The surface this binder covers is a sheet face on a thioesterase domain-containing protein from Alphaproteobacteria, together with the loops along its edge. It mixes hydrophobic side chains with small polar ones and is bordered by arginines. The structures and binding effects described here, however plausible, are computed predictions and have not been measured.

Target sequence: MMDERFREDPSPFGAHLGFRMADWREDFARFEMEIAPHHGNRYGVPHGGAYATLLDAAMGHAGCWTGDPEVKQVAFTLSLNVQYLSLPTGKRLIVEARRTGGGRATYFADGEVRDETGALIAKGSGVFRYRRQAG

Starting minibinder: SEEDWDEDDLALLAGAQQMSLEELESIIANFEQMLEEMERSGGDSSGYAYLEFTADEVRRLLDIMREAYRRNRAAQQ

Predicted complex (target, then binder):
């Protein structure tokens, strides 16, 4: 379970789409979203952009856990690759992401979107740039 | 060359090697375009200034990602 001292309020975009942080720890983040009609494309299945957003949020957090709730770190997305693999059969999307490598200024991450049945819906990888702290 | 890379560069290489050849190709192409724009703007990142990312830093990251691509491709043979 997530250490609640690290929980952030949802971003305005996150609140609008309905995804929430479920876990955040060193090199790892998990977000969850209940599938809702406003996620749907013309055919009523979740829009590919929703998966991309989940991947971006999780990968962008996976490299930013500082270990200190009083110290914030954020990153800019430089590149986001998404592979769309299948449609969900469940009602909830779960994205998990890991920082896979990096240095002081730049990191790589990967992530996967599954539904609660375990089906692999989409995969992502990305490159992220740490925002410099005010100094 | 790899002999010039510090610990941060090697960590970036290891992370880049976790990506597929297709992902690496796409990311390399994106950064090549970023570098071209930086060089057109006089070697400074006019449209990318908020990242505090120099053309030399982008070039180093590209070198690292290209090496990851080469290694991953060689491993398939």
């Amino acid at each position: 379970m997530m250490d609640e001292r690290f929980r952030e309020d949802p971003s305005p975009f996150g609140a609008h789409l309905g995804f929430r942080m479920a876990d955040w720890r060193e090199d790892f983040a998990r977000f969850e979203m209940e599938i809702a009609p406003h996620h749907g494309n013309r055919y009523g299945v979740p829009h590919g952009g929703a998966y991309a957003t989940l991947l971006d949020a999780a990968m962008g957090h996976a490299g930013c856990w500082t270990g200190d709730p009083e110290v914030k770190q954020v990153a800019f997305t430089l590149s986001l690759n998404v592979q769309y693999l299948s449609l969900p059969t469940g009602k909830r999307l779960i994205v998990e992401a890991r920082r896979t490598g990096g240095g002081r200024a730049t990191y790589f991450a990967d992530g996967e979107v599954r539904d609660e049945t375990g089906a692999l819906i989409a995969k992502g990888s990305g490159v992220f740039r740490y925002r410099r702290q005010a100094g | 060359s790899e002999e010039d890379w510090d610990e941060d560069d090697l960590a970036l290489l290891a992370g880049a090697q976790q990506m597929s050849l297709e992902e690496l190709e796409s990311i390399i192409a994106n950064f090549e375009q970023m570098l071209e724009e930086m060089e057109r703007s006089g070697g400074d990142s006019s449209g990318y200034a908020y990242l505090e990312f120099t053309a030399d830093e982008v070039r180093r990251l590209l070198d690292i990602m290209r090496e990851a691509y080469r290694r991953n491709r060689a491993a398939q043979q």

Residues mentioned from Phe76 upward are the target's, and those with lower numbers are the binder's. At the start, binder helix 1 lies along Gly102, Gly103, Arg104 and Phe108, while helix 2 crosses the strands at Ser79, Asn81 and Val127. A long loop and helix 3 meet Phe76, Leu78 and Arg129. Each mutant is made from the reference, the best design so far, which is initially the starting sequence.

Binding-wise, the D8A+F53Y mutant is predicted to be impaired. In helix 1, Ala8 still touches the target's Arg104 but cannot form the salt bridge that Asp8 makes, and binder Asp6 takes it up. In the long loop, Tyr53 keeps the Leu78 and Arg129 contacts and adds a hydrogen bond to Thr106. The missing carboxylate may be the cost, though the two changes are not separated.

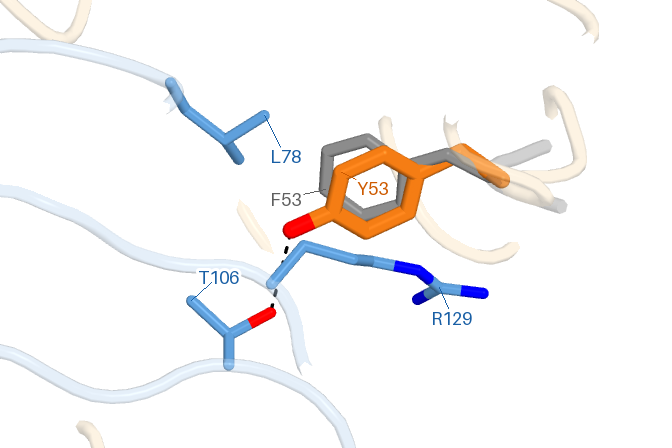
F53Y with target Leu78, Thr106 and Arg129, showing the old side chain in gray, the new one in orange and target residues in blue. The close-ups each come from a single predicted structure, whose polar contacts are dashed; the description keeps to bonds found in a majority of the models.

The predicted effect of D8P+F31Y on affinity is strongly detrimental. The complex cannot be modelled with confidence, so the new contacts are unknown. Proline removes the charge facing Arg104 and may disturb helix 1. Tyrosine brings a hydroxyl to the helix 2 position that lies against the target's nonpolar Leu78 and Val127.

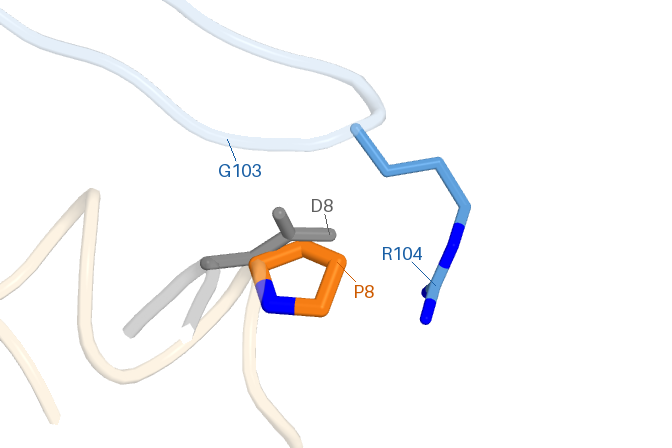
D8P with target Gly103 and Arg104.

Set against the reference, D8W+Y50F comes out behind in computed affinity. Again there is no reliable bound structure to read. Tryptophan replaces the acid beside Arg104 with a bulky neutral ring, and phenylalanine removes the hydroxyl from a loop residue that rests against Phe76.

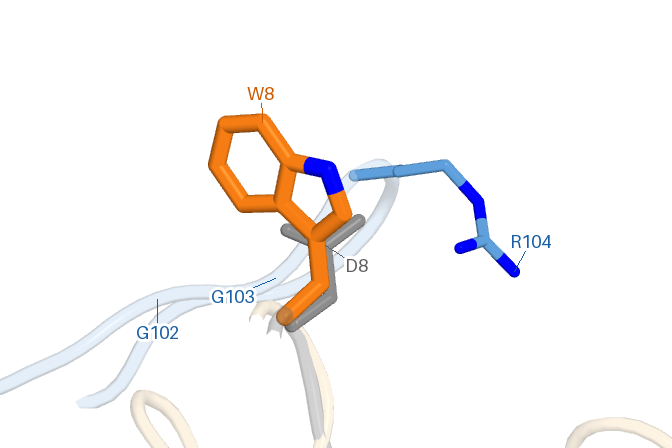
D8W with target Gly102, Gly103 and Arg104.

The I27T mutant is predicted to gain affinity and becomes the reference. In helix 2, Ile27 lies against the target's Ser79 and Val127, whereas Thr27 hydrogen-bonds to Asn81. A small hydroxyl side chain probably suits this polar stretch of sheet better. Helix 1 also makes new contacts, with Ala11 forming a backbone hydrogen bond to Gly102 and Gln18 reaching Thr100.

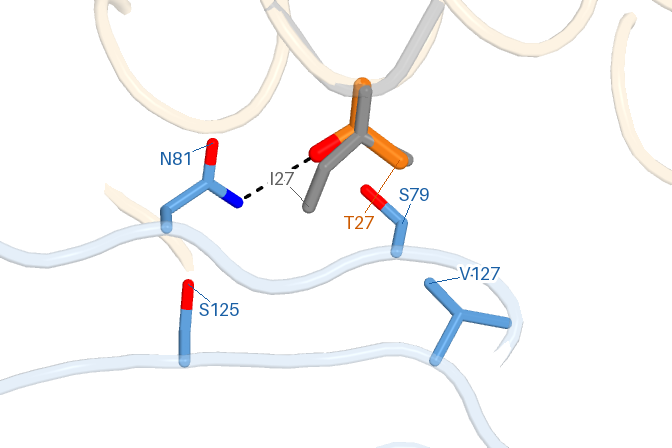
I27T with target Ser79, Asn81, Ser125 and Val127.

In the model, binding is impaired by A16G. The methyl group of Ala16, in helix 1, sits against the target's Phe108, which glycine only grazes. The Ala11 backbone bond to Gly102 also goes. Lost nonpolar contact and a more flexible helix are both plausible causes.

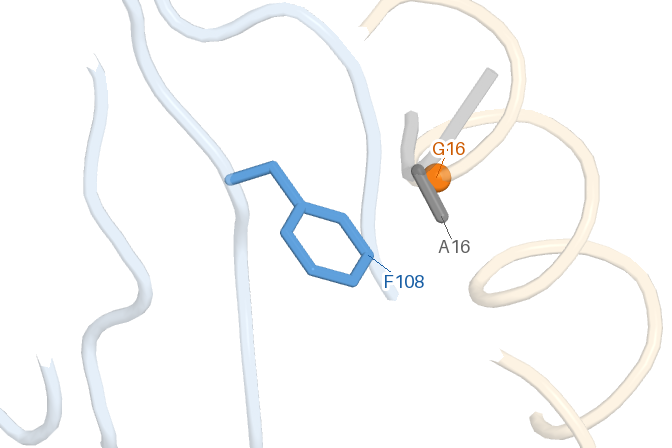
A16G with target Phe108.

No effect on affinity is expected from M19R+F31V, and the reference stays. Met19, in the loop after helix 1, touches the target's Phe108 and Ser125. Arg19 keeps Phe108, hydrogen-bonds to Thr100 and the Ala109 backbone, and forms a salt bridge with Asp110. However, Val31 loses hold of Leu78 and Val127, and binder Glu23 sits near the like-charged Asp110. Gains and losses may cancel.

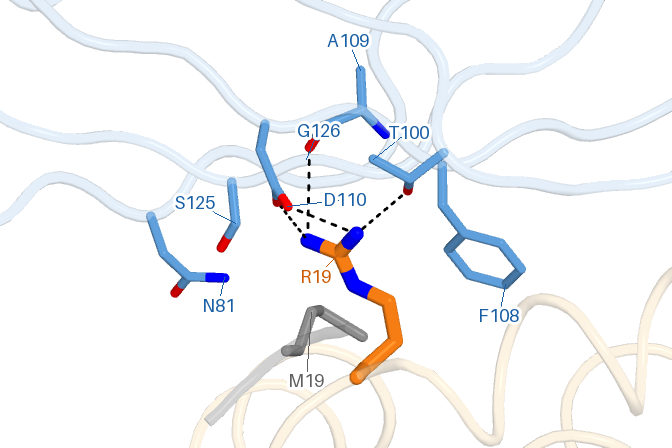
M19R with target Thr100, Phe108, Ala109, Asp110 and Ser125.

The predicted affinity of A16I+L61M falls behind that of the reference. Ile16 still meets the target's Phe108, but Met61 in helix 3 only brushes Thr106 and Phe108, which leucine contacts well. Binder Met19 also leaves Phe108 and Ser125. The cluster around the aromatic ring seems sensitive to side-chain shape.

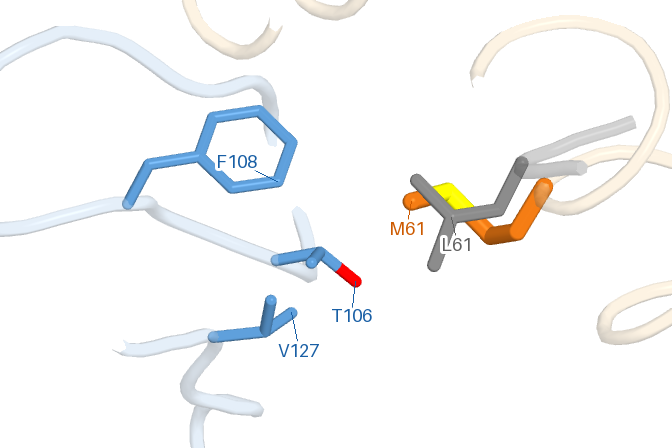
L61M with target Thr106, Phe108 and Val127.

The Y50H+E52M+F53L mutant is predicted to keep its affinity, and is not carried forward. All three changes lie in the long loop. His50 gives up contact with the target's Phe76 and Arg131. Met52 loses the salt bridge to Arg132 but still lies against it and makes backbone hydrogen bonds to Arg129 and Arg132. Leu53 reproduces the contacts of phenylalanine. This segment may rely more on backbone pairing than on particular side chains.

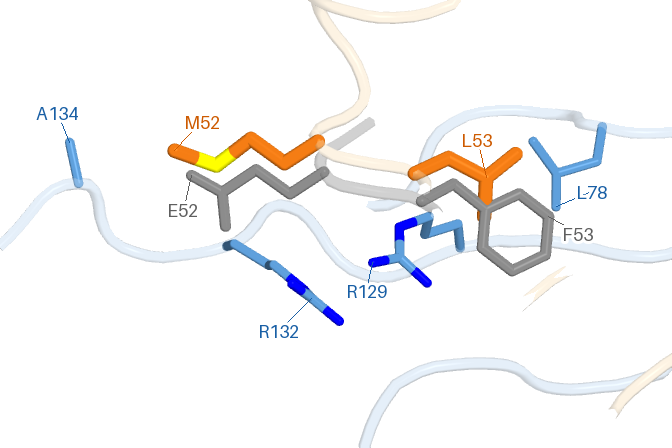
E52M and F53L with target Leu78, Arg129 and Arg132.

Binding-wise, D8E+F53I is computed to be improved, and it becomes the reference. The longer Glu8 keeps the salt bridge to the target's Arg104 and adds a hydrogen bond to its backbone. Ile53 retains Arg129 but leaves Leu78, while binder Asn30 regains a hydrogen bond to Ser79. The added polar contacts could explain the gain, but neither change is tested alone.

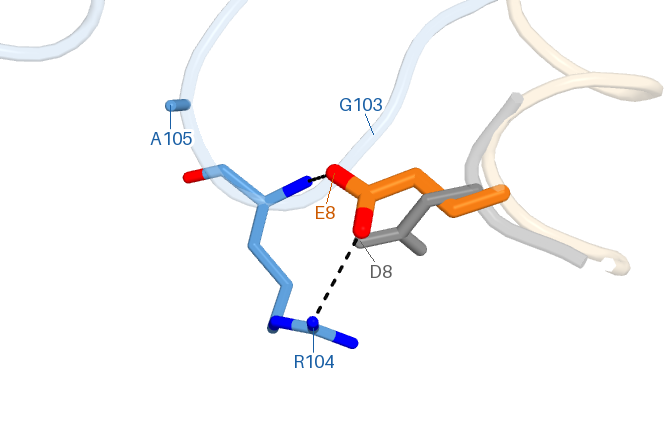
D8E with target Gly103, Arg104 and Ala105.

The expected effect of F31L+L51F on affinity is detrimental. Leu31 makes no lasting contact where phenylalanine reaches the target's Leu78 and Val127. In the long loop, Phe51 still covers Phe76 and Leu78 but loses the backbone hydrogen bond to Arg129. Since shrinking position 31 is tolerated alongside M19R, the loop change may matter more here, unless Arg19 compensates in that mutant.

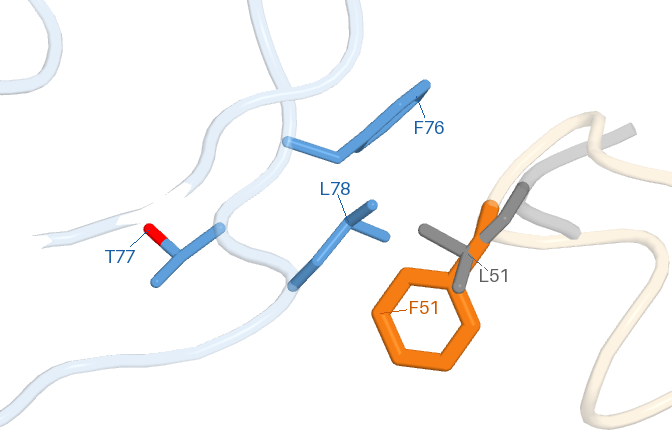
L51F with target Phe76, Thr77 and Leu78.

Against the reference, L12F+L51I+E57P comes out far behind in predicted affinity. No trustworthy binding mode emerges. Phenylalanine may crowd the helix 1 site against the target's Gly102, Thr106 and Phe108, and isoleucine reshapes the loop residue over Phe76 and Leu78. Proline removes the Glu57 salt bridge to Arg129 and may distort helix 3.

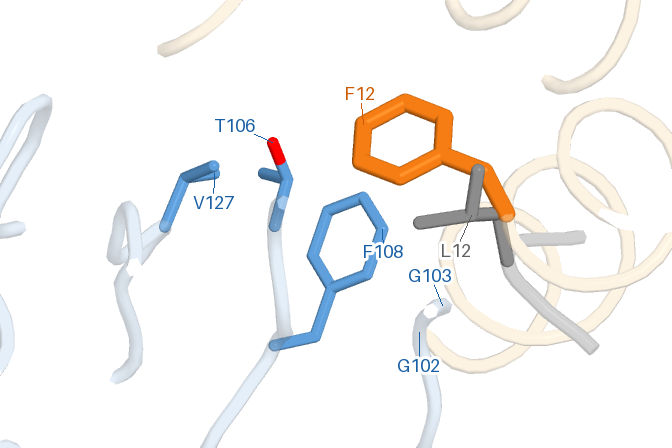
L12F with target Gly102, Gly103, Thr106, Phe108 and Val127.

The E23Q+L51A mutant is predicted to lose much of its affinity. In helix 2, Gln23 still touches the target's Ser125 but loses the hydrogen bond to it and the contact with Asn81. Ala51 keeps Phe76 and the backbone bond to Arg129, yet is too short to reach Leu78. A polar anchor and a hydrophobic one weaken together, which may explain the size of the drop.

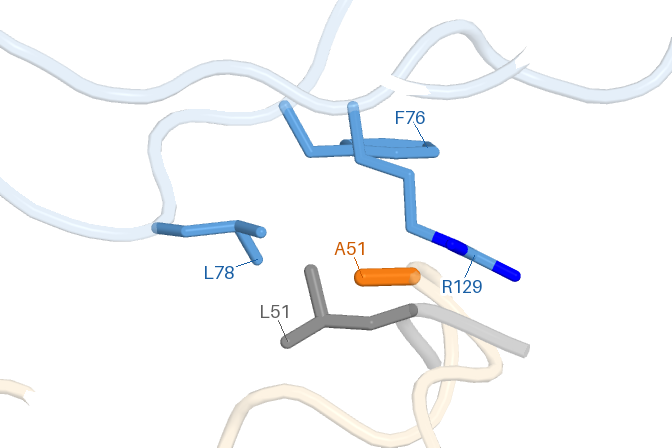
L51A with target Phe76, Leu78 and Arg129.

Predicted binding is impaired with E8S. The short, neutral serine only skims the target's loop, losing both the salt bridge and the hydrogen bond to Arg104. This single change supports what the earlier paired changes suggest, that position 8 benefits from an acid.

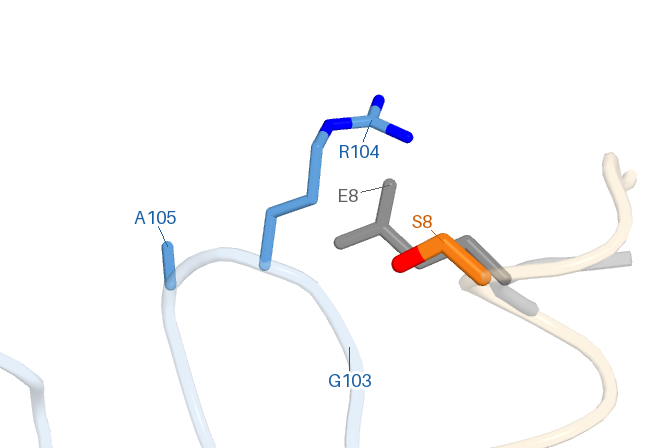
E8S with target Gly103, Arg104 and Ala105.

For A14S, no effect on affinity is expected, so the reference stands. Alanine and serine alike make only glancing contact with the target's Thr100. This helix 1 position appears too peripheral for a hydroxyl to matter.

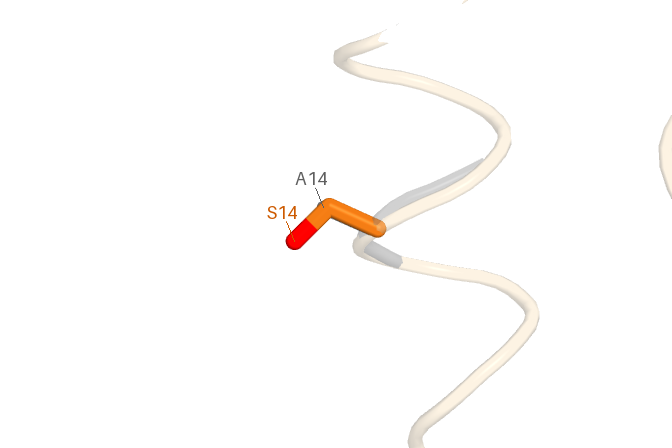
A14S, with no target residue near enough to be drawn.

The computed affinity of L12V+D44G+E52G trails the reference. Val12 keeps the target's Gly102 and Phe108 but no longer reaches Thr106. Gly52 retains the backbone bond to Arg129 and loses its hold on Arg132. Loop position 44 has no stable target contact with either residue, although the added glycines may loosen the loop.

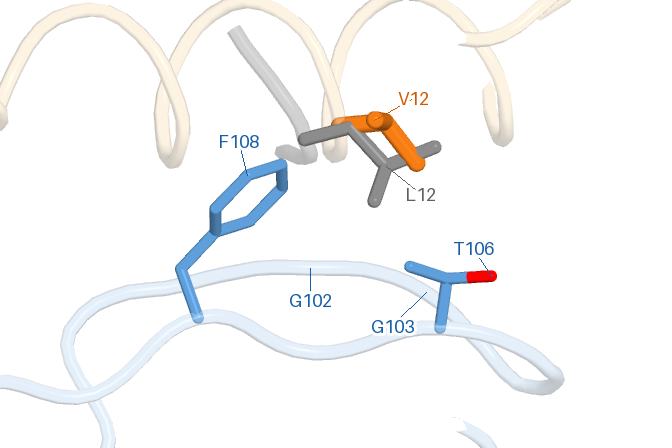
L12V with target Gly102, Gly103, Thr106 and Phe108.

The A16P+E23H+I53G mutant loses affinity heavily in the prediction. Pro16 still meets the target's Phe108, though proline fits poorly in a helix. His23 preserves the Asn81 contact and the Ser125 hydrogen bond, and also reaches Gln83. Gly53 nearly lets go of Arg129, while binder Leu51 leaves Phe76 and Glu52 loses its backbone bond to Arg129. Backbone disruption is a plausible cause.

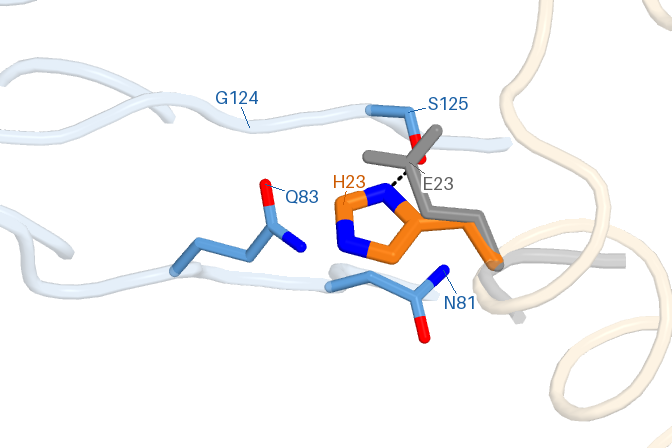
E23H with target Asn81, Gln83, Gly124 and Ser125.

Binding-wise, E8D+A11N+L12N is predicted to be improved, and becomes the reference. In helix 1, Asp8 keeps the salt bridge to the target's Arg104, and Asn11 adds contact with Gly102 while preserving the backbone bond. Asn12 still lies against Gly102 and Phe108 but now hydrogen-bonds to Thr106, suggesting that a leucine-sized polar group suits this site. Binder Glu57 also gains a salt bridge to Arg132, and Ile53 leaves Arg129. No single change can be credited.

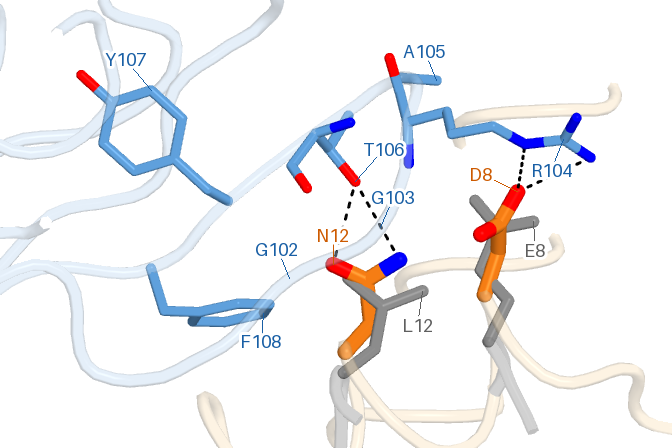
L12N and E8D with target Gly102, Gly103, Arg104, Thr106 and Phe108.

This mutant is the best design overall, with a confidently modelled interface and far better predicted binding than the start. It carries A11N+L12N+I27T+F53I, with position 8 back at aspartate.

Final minibinder: SEEDWDEDDLNNLAGAQQMSLEELESTIANFEQMLEEMERSGGDSSGYAYLEITADEVRRLLDIMREAYRRNRAAQQ

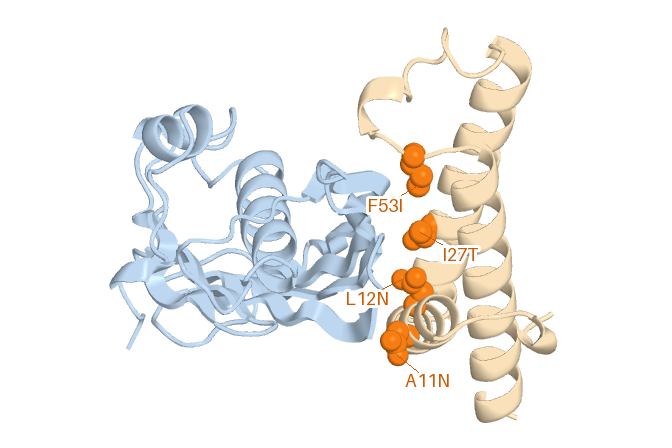
The final complex, with the target in pale blue, the binder in pale orange and side chains that differ from the start as orange spheres.

The predictions favor a binder that offers acids to the target's arginines, with Asp or Glu at position 8 for Arg104, and Glu57 for Arg129 and Arg132. They favor compact polar side chains near polar partners, with Thr27 and Ser26 at Asn81 and, less firmly, Asn12 at Thr106 and Asn11 beside Gly102. Glu23 supplies a hydrogen bond to Ser125. Nonpolar contact comes from Ala16, Met19, Leu61 and Met65 around Phe108 and Thr106, from Phe31 over Leu78 and Val127, and from Leu51 over Phe76 and Leu78. The backbone at position 52 should stay paired with Arg129, while positions 14 and 50 appear more tolerant.

The predictions disfavor a neutral residue at position 8 and glycine at position 16. On evidence from combined changes only, they also argue against prolines in the helices, glycines in the long loop and replacing Leu51.